Researcher: The target is 4-hydroxylaminobenzoate lyase from Pseudomonas putida: MNKRDELIGLCIDFLAKVKDKTANANIERWLNENYGPDSETYQKISTLVIDGVAEGWAANDEISGPHYRRSRLCEPCAETFYFSITAVYMDSKGHELDNQQRTFRGDYHSHPYGELNMVIPLDEGAVLAGPLGWQGAGWTAPAPGSQHYPEVKNGALIAFFFLPAGRISYDFQAQG

The starting design is a 72-residue minibinder: GRPLTKKERALQELEIRLAARELREFAEEIEDLKEELRQSGSGADKEEIRYDIRLTKSQMKAIIAEVAKAIQ

Structure prediction before any mutation:
């Protein structure tokens, strides 16, 4: 069994435990409490995801150069309880925004059925903007119907996330 | 168009179930917020609760719009 298959198997085991939960602030706190960076689940999954990115089978499609890369590892299927599984690499250091705040901003979007997102820092101090604030190693869980930019600062991280029905929408425009 | 495959049908049914659950939960949250608003004595607290109601309604509208696209 290769590393990709092992990763998907671990993801399926995790998804079985969360398939009936609605993403929100309570679930985000629950994930950080039960599946945080000290948990066996987080450590096993994050190690394989990091390996996958380094080996070129995860987050391997450049969206706009090497600092913003993505790949969908699994489309929704019965085995994944119809969640998609996606890895996105974002590096704020490779993208000049301003001299006072080095923040990378990806594409504005909505998660119609929410998102369960594992945040995997590659540089110390790298954080992703989330509903409860900036998140380092741990989880974000944007609620159904929420809209945002994915924002990263203080280096590179991987957003490794699960979407019910694989649904993400880019049909919204940020106000302002 | 053409008939949906089994997988496409399963996903459509899932999206309907997810939307129904999420909308029901948000509707319950709105009712809880409305009760909290009636019990609140502070104007600043009332303004915060009214904002939360508006935000929840906006999220519900977004879900409705997206599920409508998925079942067309």

How does it sit?

Modeller: All structures and binding outcomes here are computed, not measured. The binder's first helix runs from target P76 and Y82, past A165 and Y113, to T22 and P144. Its second helix meets target G145, P112, R167 and F172. Much of this target surface consists of loops. Each trial modifies the reference, the best design so far, and is compared with it.

Researcher: What does E25N/A70D do? Binder E25 hydrogen-bonds to target T22, while A70 grazes target R167.

Modeller: The pair is predicted to bind much more weakly. No reliable placement emerges, so contacts cannot explain the loss, and neither replacement can be blamed alone.

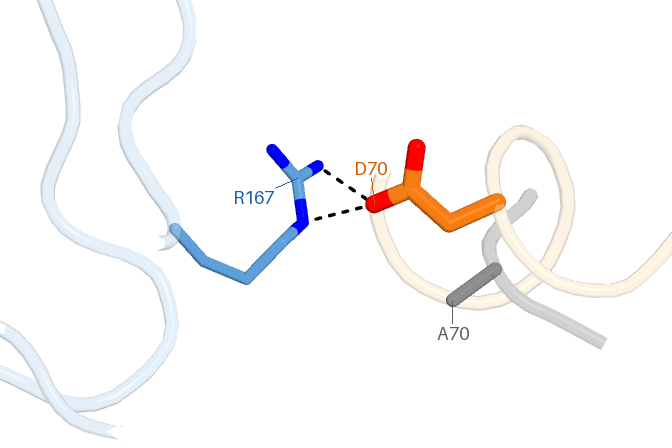
A70D beside target R167, with the old side chain gray, the new one orange and the target blue. Throughout, dashed lines are the polar contacts of just the one model drawn; only those that persist from model to model count as bonds in the text.

Researcher: And K7M? That first-helix lysine hydrogen-bonds to the backbone of target P76.

Modeller: Predicted binding is weaker. Methionine trades the bond for packing against target C77 and Y82, while binder Q59 and I63 lose their contacts. It may shift how the second helix sits.

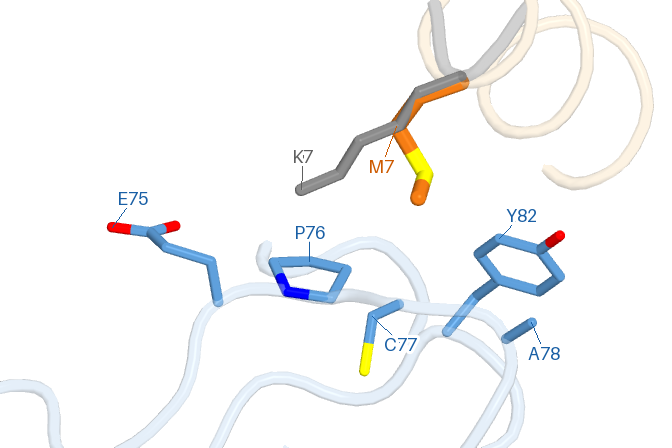
K7M with target P76, C77 and Y82.

Researcher: Binder L11 rests against target Y82 and A165. What about L11W?

Modeller: It is predicted to bind far more weakly, with no dependable bound arrangement. The indole may be too bulky for this spot.

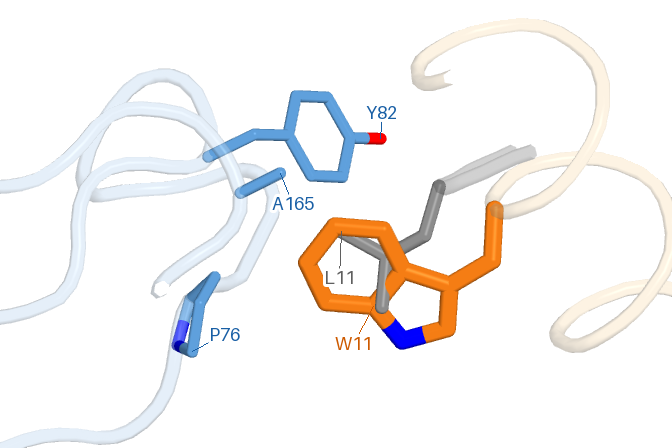
L11W with target P76, Y82 and A165.

Researcher: On the second helix, A62 touches target G145 and F172. How does A62I fare?

Modeller: This variant is predicted to bind much more tightly and becomes the reference. Isoleucine keeps both contacts and reaches target Q147, probably filling space that alanine's methyl leaves empty.

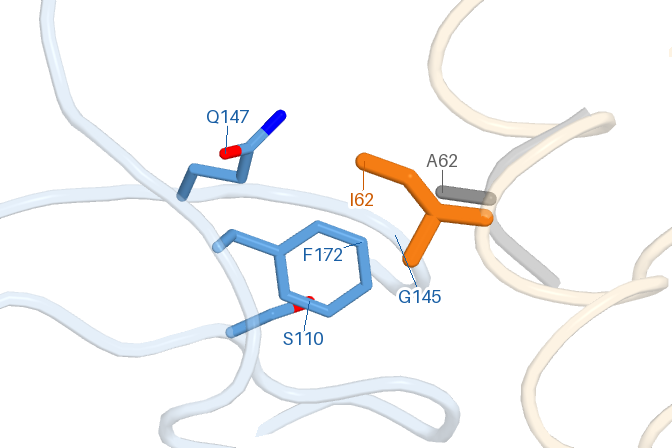
A62I with target G145, Q147 and F172.

Researcher: What about E66I? Binder E66 now lies against target P112 and F172, close to the like-charged D171. It hydrogen-bonds to target S169 and makes a salt bridge and a backbone hydrogen bond with R167.

Modeller: Much weaker binding is predicted. Isoleucine packs against target P112, R167, S169 and F172, but the polar bonds disappear, along with some first-helix contacts. Its packing apparently cannot compensate.

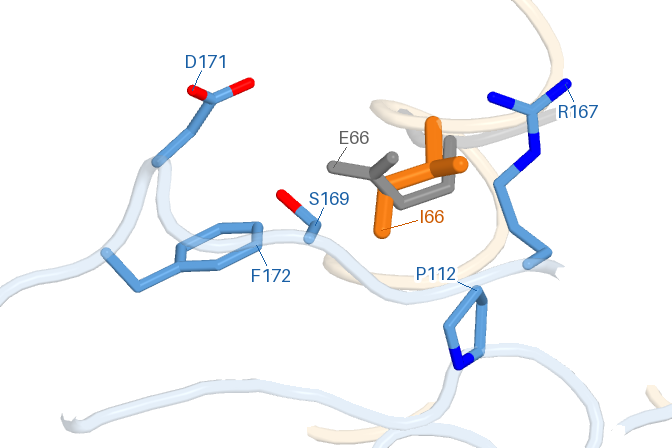
E66I with target P112, R167, S169 and F172.

Researcher: Binder R21 hydrogen-bonds to the backbone of target D20. What follows from R21T?

Modeller: The design is predicted to bind more weakly. Threonine makes no lasting contact, and binder E25 loses its bond to target T22. The new side chain is probably too short to reach this loop.

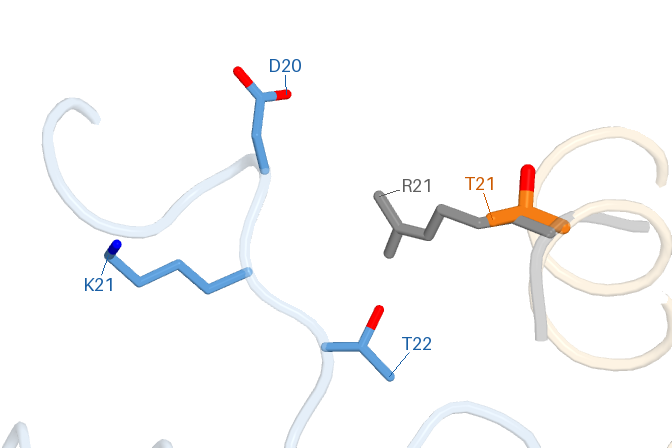
R21T with target D20, K21 and T22.

Researcher: And E66M, replacing the glutamate paired with target R167?

Modeller: Predicted binding weakens sharply. Methionine lies against target P112, Y113 and R167 without glutamate's salt bridge or hydrogen bonds, which suggests that they matter in this reference.

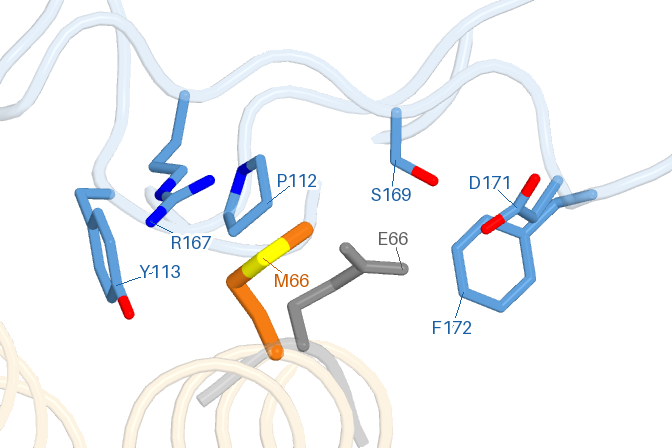
E66M with target P112, Y113 and R167.

Researcher: A19, on the first helix, only brushes target Y113. What does A19I do?

Modeller: It is predicted to bind far more weakly. Isoleucine also just brushes that ring, while contacts rearrange along both helices. The added bulk may disturb their seating.

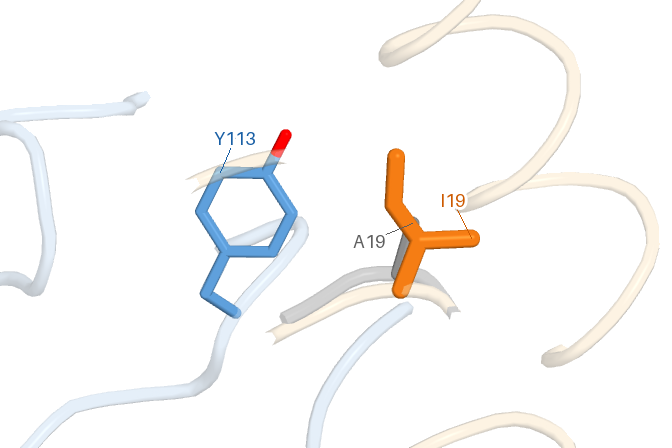
A19I beside target Y113.

Researcher: Binder F26 leans on target P144. What about F26K?

Modeller: Predicted binding is about the same, so the reference keeps phenylalanine. Lysine retains the packing and hydrogen-bonds to that proline's backbone. Losses elsewhere, including binder R21's bond to target D20, may offset this.

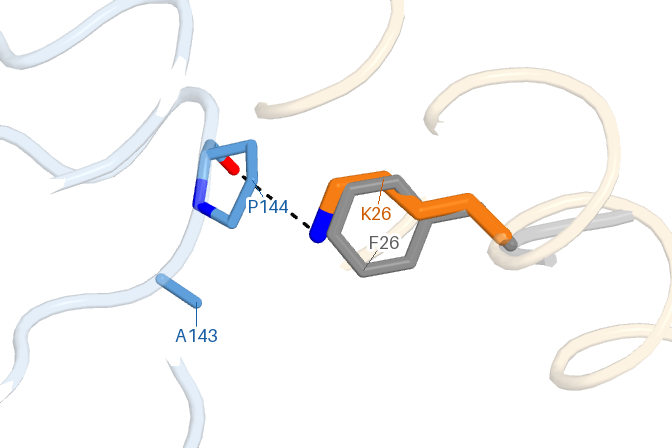
F26K with target A143 and P144.

Researcher: How about K7V, at the lysine bonded to target P76?

Modeller: There is little change in predicted binding, and lysine stays. Valine only skims target P76 and Y82, so the hydrogen bond seems dispensable. Its loss alone is therefore unlikely to explain K7M.

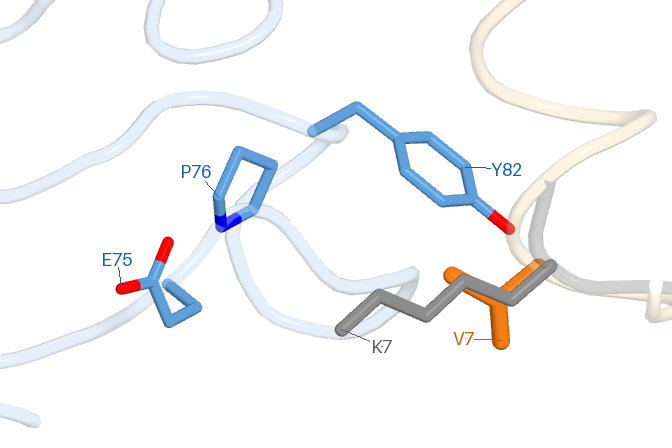
K7V with target E75, P76 and Y82.

Researcher: Binder E22 sits against target Y113 and P144. What happens with E22M?

Modeller: It is predicted to bind more tightly, and joins A62I in the reference. Methionine keeps those contacts and adds target T22. A flexible nonpolar chain plausibly suits the tyrosine and proline rings better than an unpaired charge.

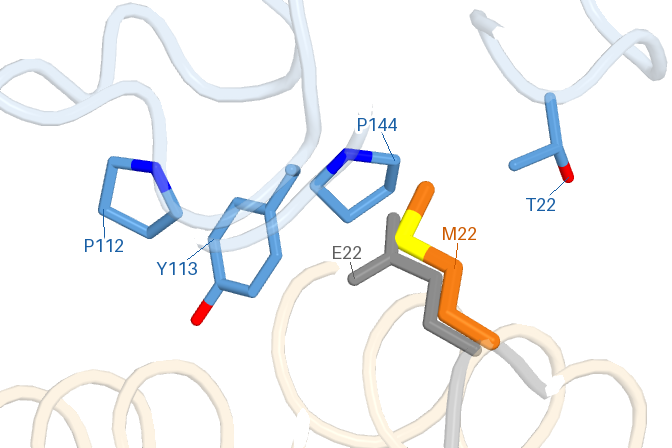
E22M with target T22, Y113 and P144.

Researcher: And L14Y/F26K? Binder L14 touches target Y82 and A165, and F26 still meets target P144.

Modeller: Tighter binding is predicted, and both replacements carry forward. Tyrosine keeps leucine's partners, lysine bonds to the backbone of target P144, and the second helix gains packing against target P112 and Y113. Since F26K alone was neutral earlier, tyrosine is the likelier contributor, though this trial does not separate them.

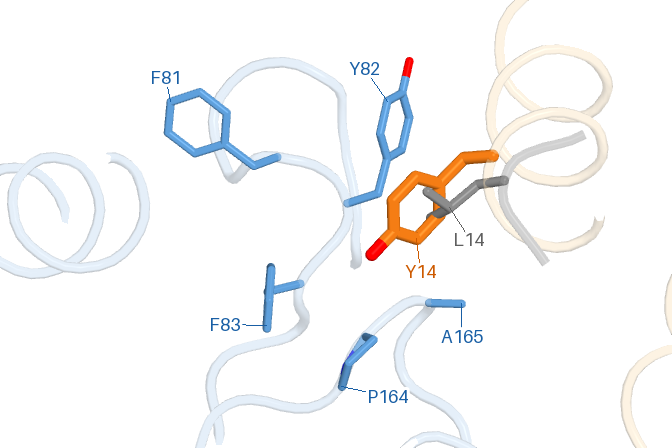
L14Y with target F81, Y82 and A165.

Researcher: Binder A10 now makes only glancing contact with target Y82. What does A10F do?

Modeller: Predicted binding holds about level, so alanine remains. Phenylalanine hardly engages that tyrosine either, suggesting that its ring finds little to pack against.

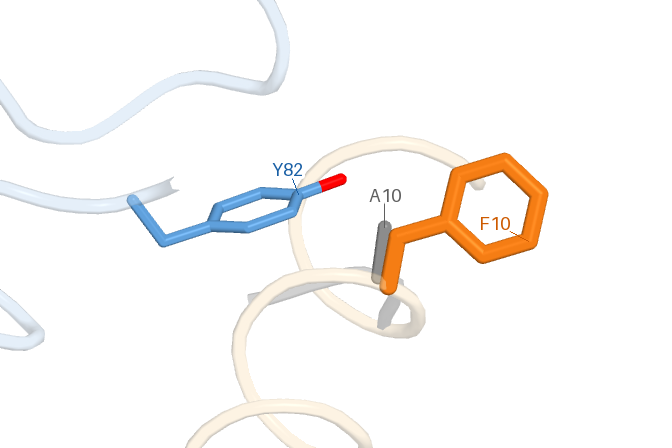
A10F beside target Y82.

Researcher: What about L11T/Q59L? Binder L11 contacts target P76, Y82 and A165, while Q59, on the second helix, contacts target G145.

Modeller: This design is predicted to bind much more weakly. Leucine preserves glutamine's contact, but threonine retains only target P76. Lost nonpolar packing at position 11 is a plausible cause, although neither replacement is tested alone.

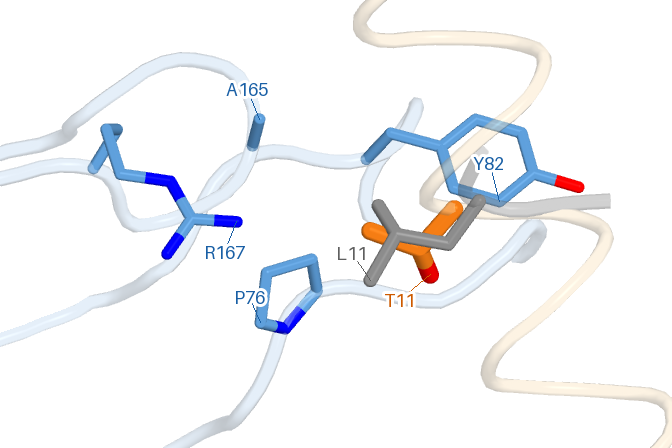
L11T with target P76, Y82 and A165.

Researcher: And A19L, where alanine still grazes target Y113?

Modeller: The prediction is far weaker binding. Leucine finds no stable target contact, and binder E15, L18 and I62 each lose some packing. As with isoleucine, there seems to be too little room.

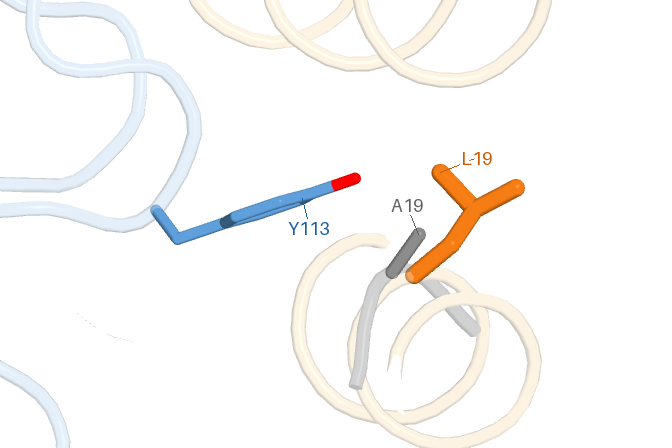
A19L beside target Y113.

Researcher: In this reference, binder E66 packs against target P112, Y113 and R167, without the salt bridge. How does E66W fare?

Modeller: It is predicted to bind more weakly. Tryptophan touches target P112, R167 and S169 but not Y113, and binder K69 loses its salt bridge to target D171. The large ring may displace this end of the helix.

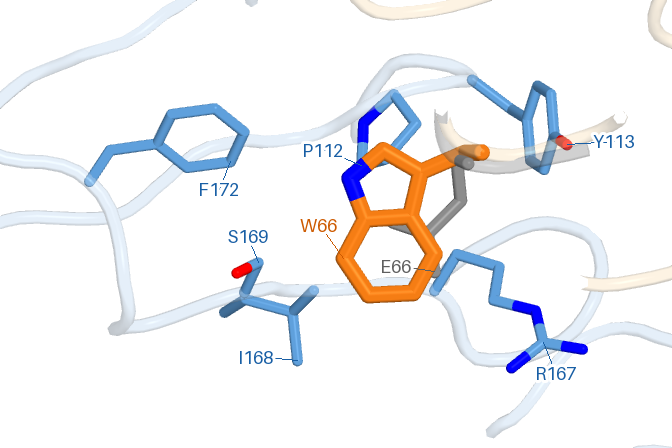
E66W with target P112, Y113, R167 and S169.

Researcher: Binder Y14 rests on target Y82 and A165. What does reverting it with Y14L do?

Modeller: Weaker binding is predicted. Leucine has the same partners, but the second helix loses its added packing against target P112 and Y113, even as binder E66 regains its salt bridge. With binder K26 unchanged, this isolates a benefit from tyrosine, perhaps through how it seats the whole binder.

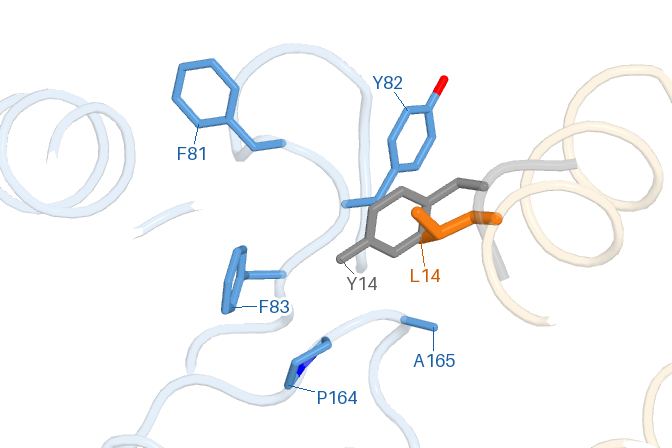
Y14L with target F81, Y82 and A165.

Researcher: And L11I/Y14L? Both old residues touch target Y82 and A165, and L11 also reaches target P76.

Modeller: The pair is predicted to bind more weakly. Isoleucine keeps only target Y82, while leucine keeps tyrosine's partners. Y14L alone gives a similar result, so any extra cost from isoleucine is unclear.

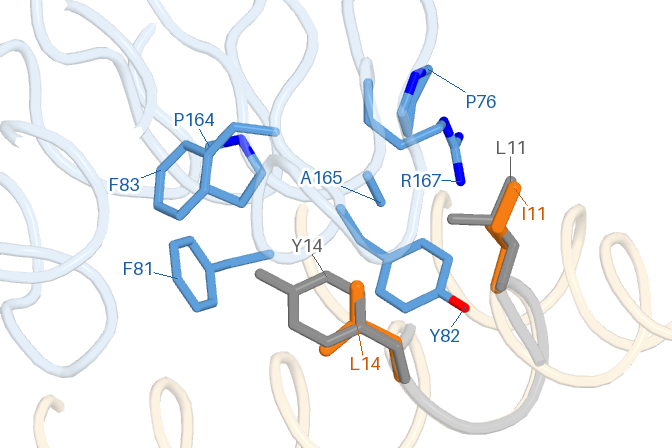
L11I/Y14L with target P76, Y82 and A165.

Researcher: What about Y14N/E66M? The tyrosine meets target Y82 and A165, and the glutamate meets target P112, Y113 and R167.

Modeller: Predicted binding is essentially unchanged, and the reference stands. Asparagine keeps only target Y82, while methionine keeps all of glutamate's partners. Methionine may cost less now that there is no salt bridge to lose, but the contacts do not explain why this pair is tolerated when Y14L is not.

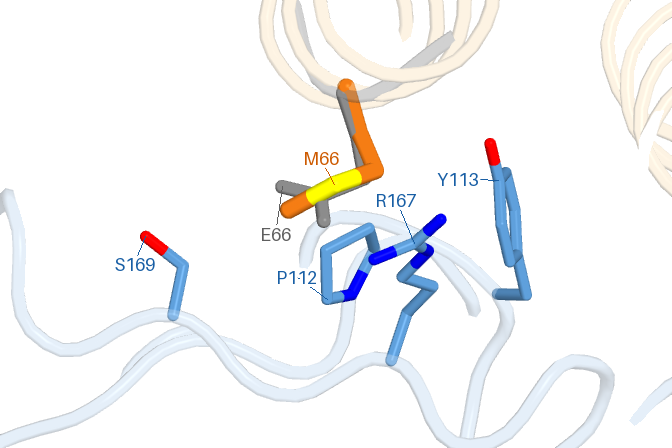
E66M with target P112, Y113, R167 and S169.

Researcher: Which design is best overall?

Modeller: The one carrying L14Y/E22M/F26K/A62I, which has a confidently modelled interface and is predicted to bind much more tightly than the start: GRPLTKKERALQEYEIRLAARMLREKAEEIEDLKEELRQSGSGADKEEIRYDIRLTKSQMKIIIAEVAKAIQ

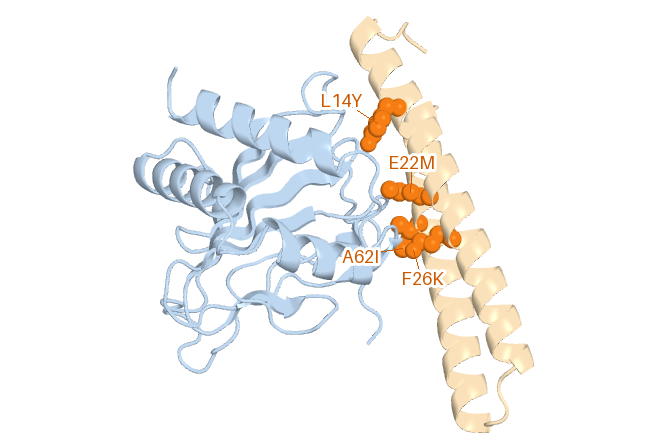
The final complex, with the target pale blue, the binder pale orange and the side chains that differ from the start as orange spheres.

Researcher: What does this target want from a binder?

Modeller: The predictions favor well-fitted nonpolar packing from both helices: isoleucine at 62 against target G145, Q147 and F172, methionine at 22 against target Y113 and P144, and leucine at 11 against target P76, Y82 and A165. At binder position 14 they prefer tyrosine to leucine.

Around that packing, they favor long polar side chains, with arginine over threonine at 21, and glutamate at 66, especially when it pairs with target R167. Binder E15 and K69 form modelled salt bridges to target R167 and D171, though neither is varied. Position 26 accepts lysine or phenylalanine, 10 alanine or phenylalanine, and 7 lysine or valine.

They disfavor enlarging alanine 19 to leucine or isoleucine, tryptophan at 11 or 66, and methionine at 7. Extra bulk appears to help only where it fits without unsettling the rest of the interface.